# Side-chain swaps in a minibinder against a DUF4878 protein

The target is a DUF4878 domain-containing protein from Bacteroidales.

Target sequence: MANYATNIFHARTENKTDLDKIEAFLDDTFSEFTNRYGDSVDAEFSSRWVYPEEEIKKLVESLEDKDKVYIKILTYEFEDEYVSFRIFSQGEWKVKLVTE

Starting minibinder: SLEFFRRVMREFKNKIDKIHERKKELKGIEDEEERERRYRELMEEAKEVMAETAELLAEKIDELTEEEKEEILEQLKEGLKKLAQ

In silico complex, binder last:
């Protein structure tokens, strides 16, 4: 059976262009569910085995104003007891909590 | 603060323990469709607990030492282990 992790994604920015980019990227790349409201986008999606680092890196690199973007991603997979929790804020990854 | 963190993880553990106990009760259900339906509901509740816990931790996780962050990680892993059983 293919092993997929669940990702619970939240992003917020007052930069409308970046919010559009986030929504479009998630819809195009991952999303089984994307919800945009106000200055925020929530999404839930699967990734193979672990936190989808390369895809999220590409997303962040595409943003016009990284200093104003807040991103929170929880990734987990029960069978391998995997968890990853990452927070991007003020232009950098402030939090990285990973089981392996 | 450390007390905030401990309250968050205590609530996490309590909620996961309750879901785990309800999961064990499913083993007594002979109807496979009903058992699967209830299992999916429990896993949705578990997802909500994970998301709520991550949201609360996000407020203060930067204030913790690396050792305290590892303690949080171990408690999250213990919760995942229970949910996988």
């Amino acid at each position: 059976m293919a092993n997929y992790a669940t990702n619970i994604f939240h992003a917020r920015t007052e930069n409308k262009t970046d919010l559009d980019k986030i929504e479009a990227f998630l819809d195009d790349t991952f999303s089984e569910f994307t919800n945009r409201y106000g200055d925020s986008v929530d999404a839930e999606f699967s990734s193979r085995w672990v936190y989808p680092e390369e895809e999220i890196k590409k997303l962040v690199e595409s943003l016009e104003d990284k200093d104003k973007v807040y991103i929170k991603i929880l990734t987990y997979e029960f069978e391998d007891e995997y968890v990853s929790f990452r927070i991007f804020s003020q232009g950098e990854w402030k939090v990285k909590l990973v089981t392996e | 603060s450390l007390e905030f963190f401990r309250r968050v993880m205590r609530e996490f553990k309590n909620k996961i323990d309750k879901i785990h106990e309800r999961k064990k009760e499913l083993k007594g259900i002979e109807d496979e469709e009903e058992r699967e339906r209830r299992y999916r509901e429990l896993m949705e509740e578990a997802k909500e607990v994970m998301a709520e816990t991550a949201e609360l931790l996000a407020e203060k996780i930067d204030e913790l030492t690396e050792e305290e962050k590892e303690e949080i990680l171990e408690q999250l892993k213990e919760g995942l282990k229970k949910l996988a059983q």

All structures and binding outcomes here are computed predictions, and none is measured in an experiment.

## 1. Ala58 to Val and Ile61 to Tyr

Both swaps are in binder helix 2, where Ala58 rests against target Phe85 and Ile61 against target Val95. The mutant is a poorer predicted binder, so the starting sequence remains the working design.

Its placement on the target is too uncertain to show new contacts. Both side chains grow and may crowd the target's strands, but their effects cannot be separated.

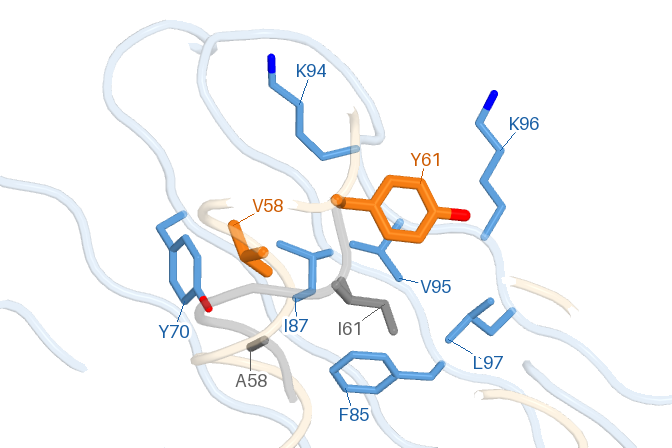
Binder Ala58 to Val and Ile61 to Tyr near target Phe85, Ile87 and Val95, with old side chains gray, new ones orange and target residues blue. Dashes in these pictures mark polar contacts in a single prediction; the description keeps to bonds found in a majority of the models.

## 2. Leu73 to Ile and Leu83 to Phe

In binder helix 3, Leu73 lies against target Leu97, Val98 and Thr99, while Leu83 meets target Phe78. Swapping both gives a poorer predicted binder, which is set aside.

No reliable bound arrangement emerges. The new residues are still hydrophobic, so shape may be the difficulty: isoleucine branches next to the backbone, and phenylalanine brings a rigid ring. Either could be responsible.

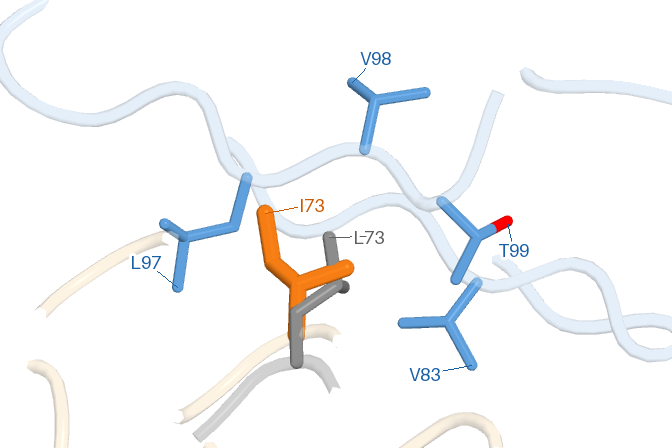
Binder Leu73 to Ile beside target Val83, Leu97, Val98 and Thr99.

## 3. Met50 to Phe and Glu55 to Ile

On binder helix 2, Met50 contacts target Leu74 and Tyr76, and Glu55 only grazes target Lys72. This pair makes a poorer predicted binder than the working design and is dropped.

The modelled complex is too doubtful to read. A ring may fit less easily than flexible methionine, or losing a negative charge near target Lys72 may cost some attraction.

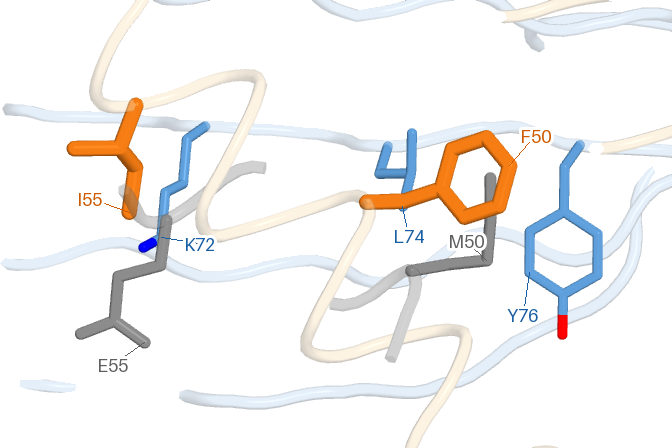
Binder Met50 to Phe and Glu55 to Ile with target Lys72, Leu74 and Tyr76.

## 4. Lys69 to Asp and Leu73 to Ile

Both of these binder helix 3 residues touch target Leu97, and Leu73 also reaches target Val98 and Thr99. The result is a much poorer predicted binder, and neither swap is kept.

The mutant has no dependable position on the target. Aspartate reverses the charge and is less suited to a helix than lysine, which may contribute. Leu73 to Ile, shared with mutant 2, is also suspect, although neither mutant isolates it.

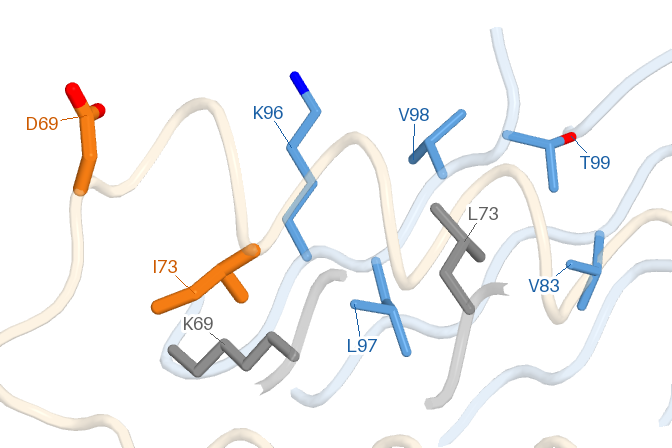
Binder Lys69 to Asp and Leu73 to Ile, overlaid on the working design's pose, near target Leu97, Val98 and Thr99.

## 5. Ala58 to Lys

This single swap in binder helix 2 replaces the methyl group facing target Phe85 with a long, positively charged chain. The mutant is a far poorer predicted binder, and Ala58 stays.

New contacts cannot be assigned with confidence. Lysine plausibly lacks room beside the aromatic ring, and its charge may be unwelcome near target Lys72.

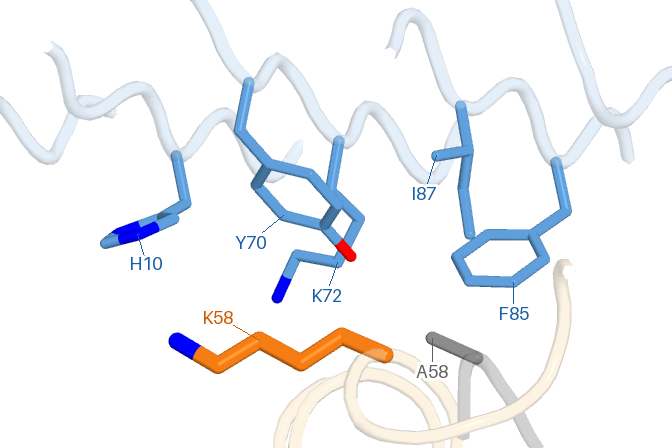
Binder Ala58 to Lys among target Tyr70, Lys72, Phe85 and Ile87.

## 6. Lys81 to Arg

Binder Lys81, in helix 3, leans on target Glu81. With arginine there, the mutant is about as good a predicted binder as the working design, which keeps its lysine.

Arg81 preserves the contact and adds a salt bridge to target Glu81. The pairing may bring little because water competes for both charged groups.

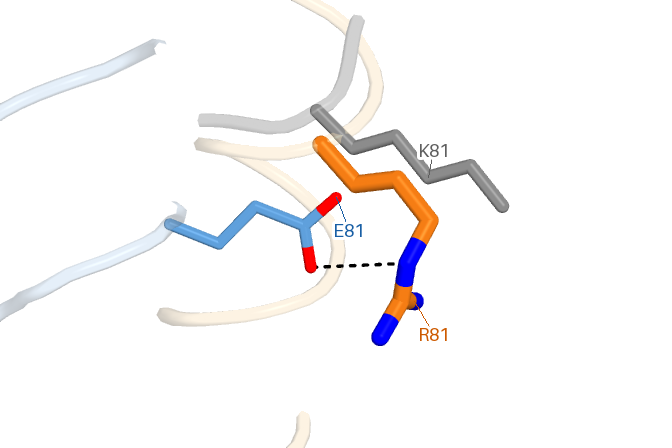
Binder Lys81 to Arg next to target Glu81.

## 7. Leu76 to Phe

Leu76 in binder helix 3 sits against Val83 on a target strand. The swap leaves predicted binding essentially unchanged and is not carried forward.

Phe76 touches the same valine and finds no new partner. The site appears to accept either hydrophobic side chain without rewarding the extra size.

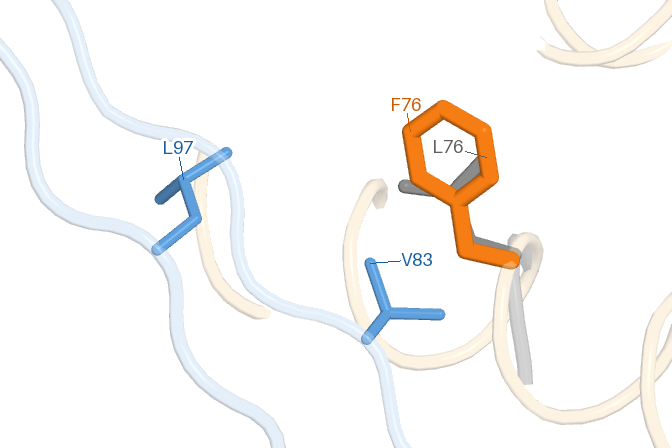
Binder Leu76 to Phe with target Val83 and Leu97.

## 8. Ala54 to Phe

From binder helix 2, Ala54 contacts the target strand residues Leu74 and Phe85. Phenylalanine here makes a better predicted binder, and this mutant becomes the working design.

Phe54 retains those partners and extends to target Lys72 and Ile73. The ring probably fills space over the strands that alanine leaves open, burying more nonpolar surface. The gain comes even though binder Met43 loses its contact with target Phe78.

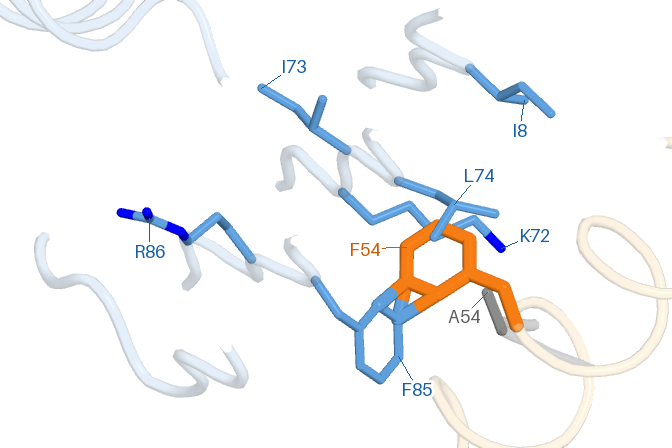
Binder Ala54 to Phe with target Lys72, Ile73, Leu74 and Phe85.

## 9. Phe54 to Leu

Leucine replaces the binder's new ring, which spans target Lys72, Ile73, Leu74 and Phe85. A poorer predicted binder results, so Phe54 is retained.

Leu54 holds on to target Leu74 and Phe85 but falls short of Lys72 and Ile73, much as alanine does. Binder Glu55 now contacts target Lys72 without making up the difference. Taken together, the three residues tried here suggest that the ring's reach matters beyond hydrophobicity alone.

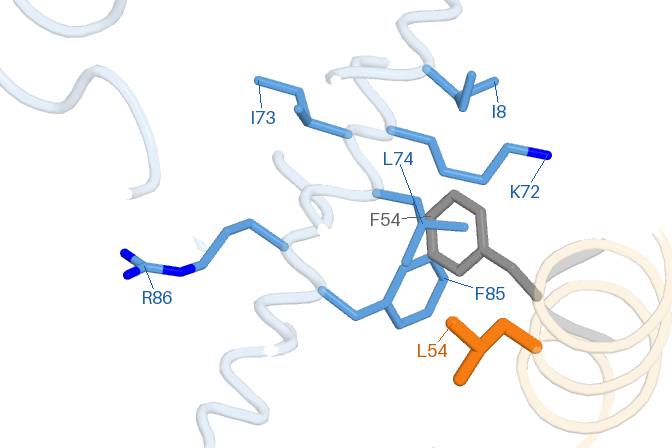
Binder Phe54 to Leu beside target Lys72, Ile73, Leu74 and Phe85.

## 10. Ala58 to Ile

Binder Ala58 lies one helical turn from Phe54 and shares target Phe85 with it. The isoleucine mutant is a much poorer predicted binder and is discarded.

Ile58 touches target Lys72 and Ile87 as well as Phe85, and binder Met43 regains target Phe78. These added contacts do not explain the loss. As with lysine, a larger side chain may keep helix 2 from seating closely.

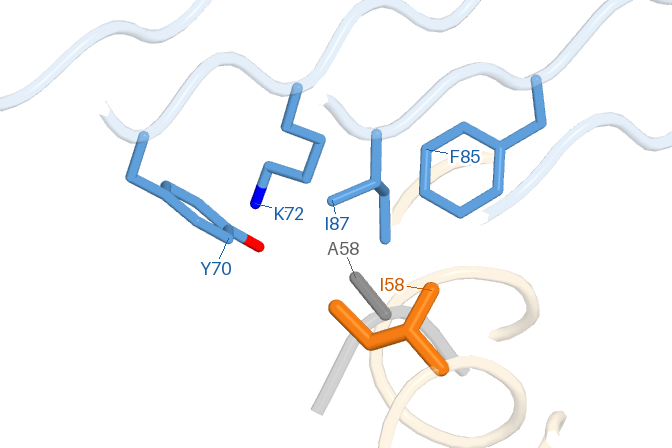
Binder Ala58 to Ile near target Tyr70, Lys72, Phe85 and Ile87.

## 11. Leu80 to Arg

In the working design, Leu80 of helix 3 nestles among target Phe78, Glu81 and Val83. Arginine turns the design into a far poorer predicted binder, and the leucine stays.

The prediction yields no trustworthy complex. Although target Glu81 offers an opposite charge, Phe78 and Val83 are nonpolar, and burying a charged group between them is probably costly.

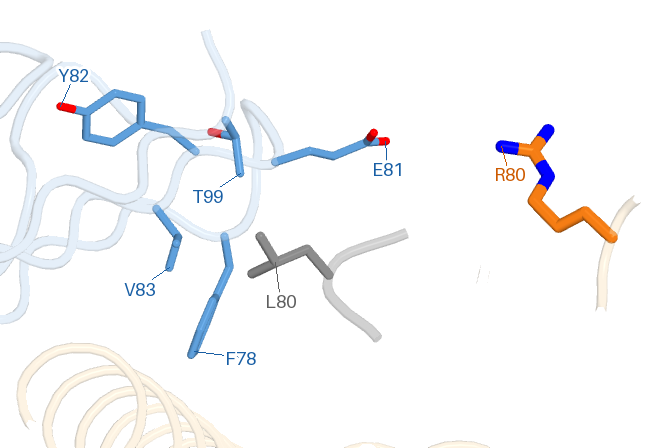
Binder Leu80 to Arg, superimposed on the working design's pose, with target Phe78, Glu81 and Val83.

## 12. Ala58 to Gln and Leu73 to Val

Ala58 in binder helix 2 meets target Phe85, and Leu73 in helix 3 covers target Leu97, Val98 and Thr99. Together the swaps give a poorer predicted binder, leaving the working design as it is.

Gln58 forms hydrogen bonds to target Tyr70 and Lys72 and lies against Lys72 and Phe85, while binder Met50 picks up target Val83. The shorter Val73 keeps only target Leu97. Lost coverage at position 73, added bulk at position 58, or both may outweigh the hydrogen bonds.

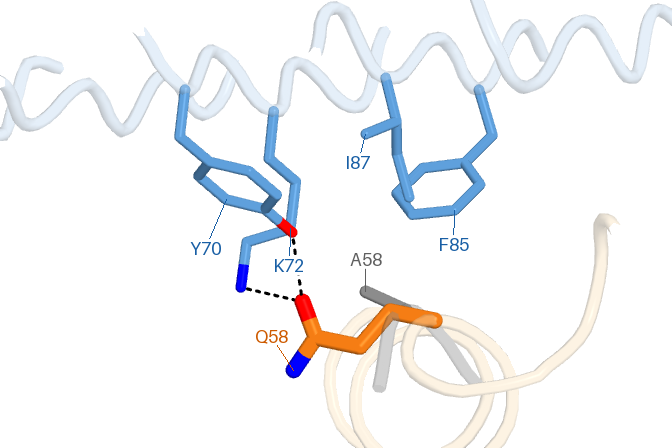
Binder Ala58 to Gln with target Tyr70, Lys72, Phe85 and Ile87.

## 13. Leu80 to Ile

This swap changes the branching of the binder helix 3 residue that touches target Phe78, Glu81 and Val83. The mutant is neither a clearly better nor a clearly poorer predicted binder, and Leu80 remains.

Ile80 has the same partners, and binder Met43 again reaches target Phe78. Set beside the arginine result, this suggests that nonpolar character matters more here than exact shape.

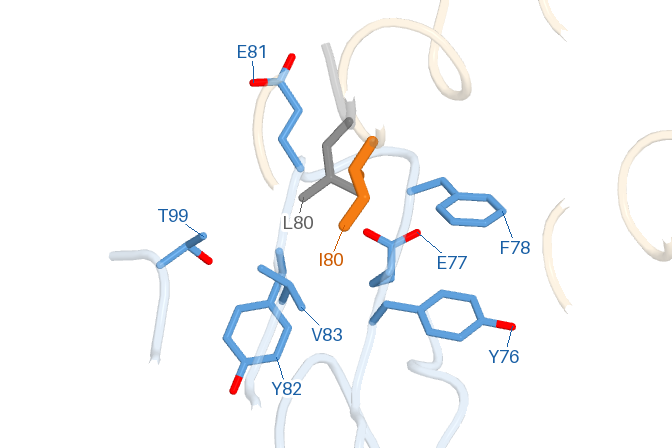
Binder Leu80 to Ile among target Phe78, Glu81, Tyr82 and Val83.

## 14. Lys69 to Ala

Lys69 in binder helix 3 rests on target Leu97. Trimming it to alanine produces a comparable predicted binder, and the swap is not adopted.

Ala69 only brushes target Leu97, while binder Ile61 gains a contact with target Ile87. The lysine seems dispensable. The large loss in mutant 4 therefore more likely reflects the aspartate, the isoleucine or their combination, though that mutant also lacks Phe54.

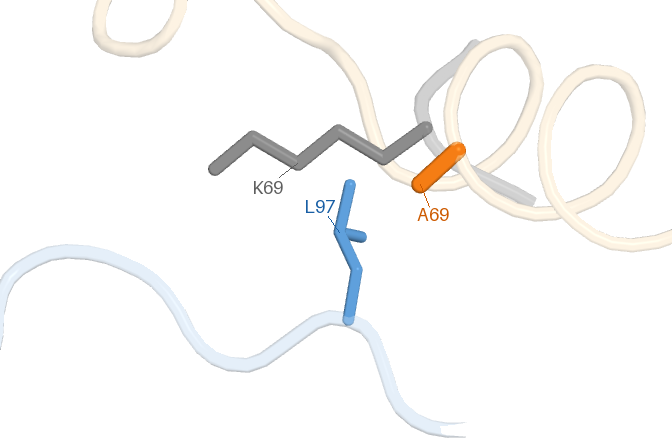
Binder Lys69 to Ala beside target Leu97.

## 15. Ala51 to Ile and Lys60 to Pro

Both positions belong to binder helix 2. In the working design, Ala51 makes only glancing contact with target Ile8 and Leu74, and Lys60 has no consistent target partner. The mutant is a far better predicted binder and becomes the working design, with both swaps carried forward.

Ile51 settles against target Ile8, while Pro60 still has no regular contact with the target. Elsewhere, binder Met50 gains target Val83 and binder Asp62 gains target Lys94. Isoleucine may close a hydrophobic gap. Proline tends to bend or interrupt a helix and could alter how its neighbours meet the target, so neither swap can take the credit alone.

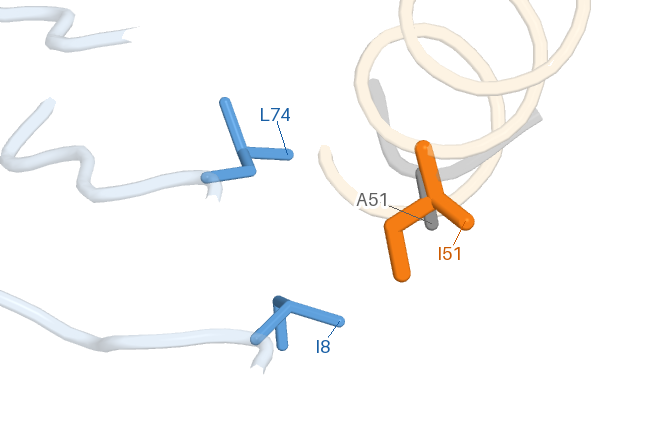
Binder Ala51 to Ile with target Ile8 and Leu74.

## 16. Leu80 to Arg

This swap recurs in the updated working design, where Leu80 contacts target Phe78, Glu81, Tyr82, Val83 and Thr99. Once again the mutant is a much poorer predicted binder, and leucine is kept.

Its position on the target cannot be established with confidence. The same loss in two backgrounds, alongside the tolerance for isoleucine, supports the inference that this site suits a nonpolar side chain.

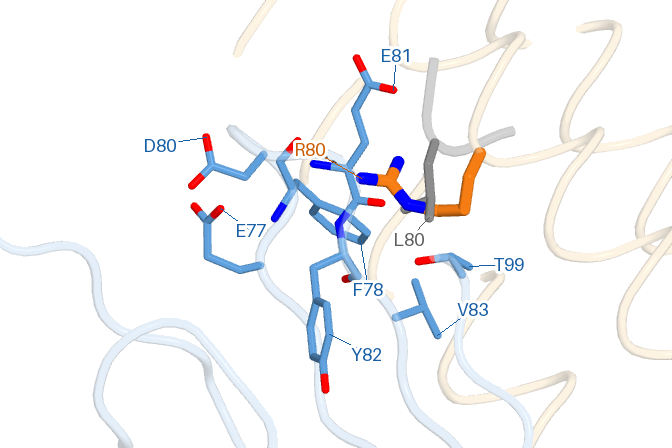
Binder Leu80 to Arg near target Phe78, Glu81, Tyr82, Val83 and Thr99.

## The final design

The best predicted binder is mutant 15, which carries Ala51 to Ile, Ala54 to Phe and Lys60 to Pro. It is a far better predicted binder than the starting design, and its interface is modelled with confidence.

Final sequence: SLEFFRRVMREFKNKIDKIHERKKELKGIEDEEERERRYRELMEEAKEVMIETFELLAEPIDELTEEEKEEILEQLKEGLKKLAQ

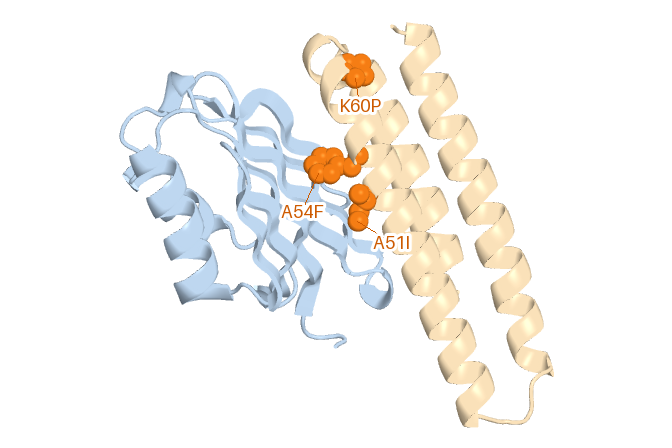
The whole final complex, with the target pale blue, the binder pale orange and the side chains that differ from the start as orange spheres.

## What this target wants from a binder

The predictions favor a largely hydrophobic face laid across the target's strands and its helical Phe78. On binder helix 2, the clearest preference is for an aromatic ring at position 54, over target Leu74 and Phe85. Ile51 against target Ile8 is favored together with Pro60. In the final model, binder Met50 covers target Leu74, Phe78 and Val83, and binder Ile61 covers target Val95 and Leu97. Binder Lys47 forms a salt bridge with target Glu44, though no swap tests its value.

On binder helix 3, the predictions favor leucine or isoleucine at position 80, between target Phe78 and Val83. Leucine is the safer choice at position 73, beside target Thr99, although that evidence comes only from paired swaps. Binder positions 69, 76 and 81 tolerate alanine, phenylalanine and arginine respectively, with no clear gain.

The changes to avoid are arginine at binder position 80 and added bulk at position 58, where every mutant with a residue larger than alanine is a poorer predicted binder. Extra hydrogen bonds or salt bridges do not guarantee an improvement. Over target Phe85, the predictions favor a large ring at binder position 54 and a small side chain one turn later at position 58.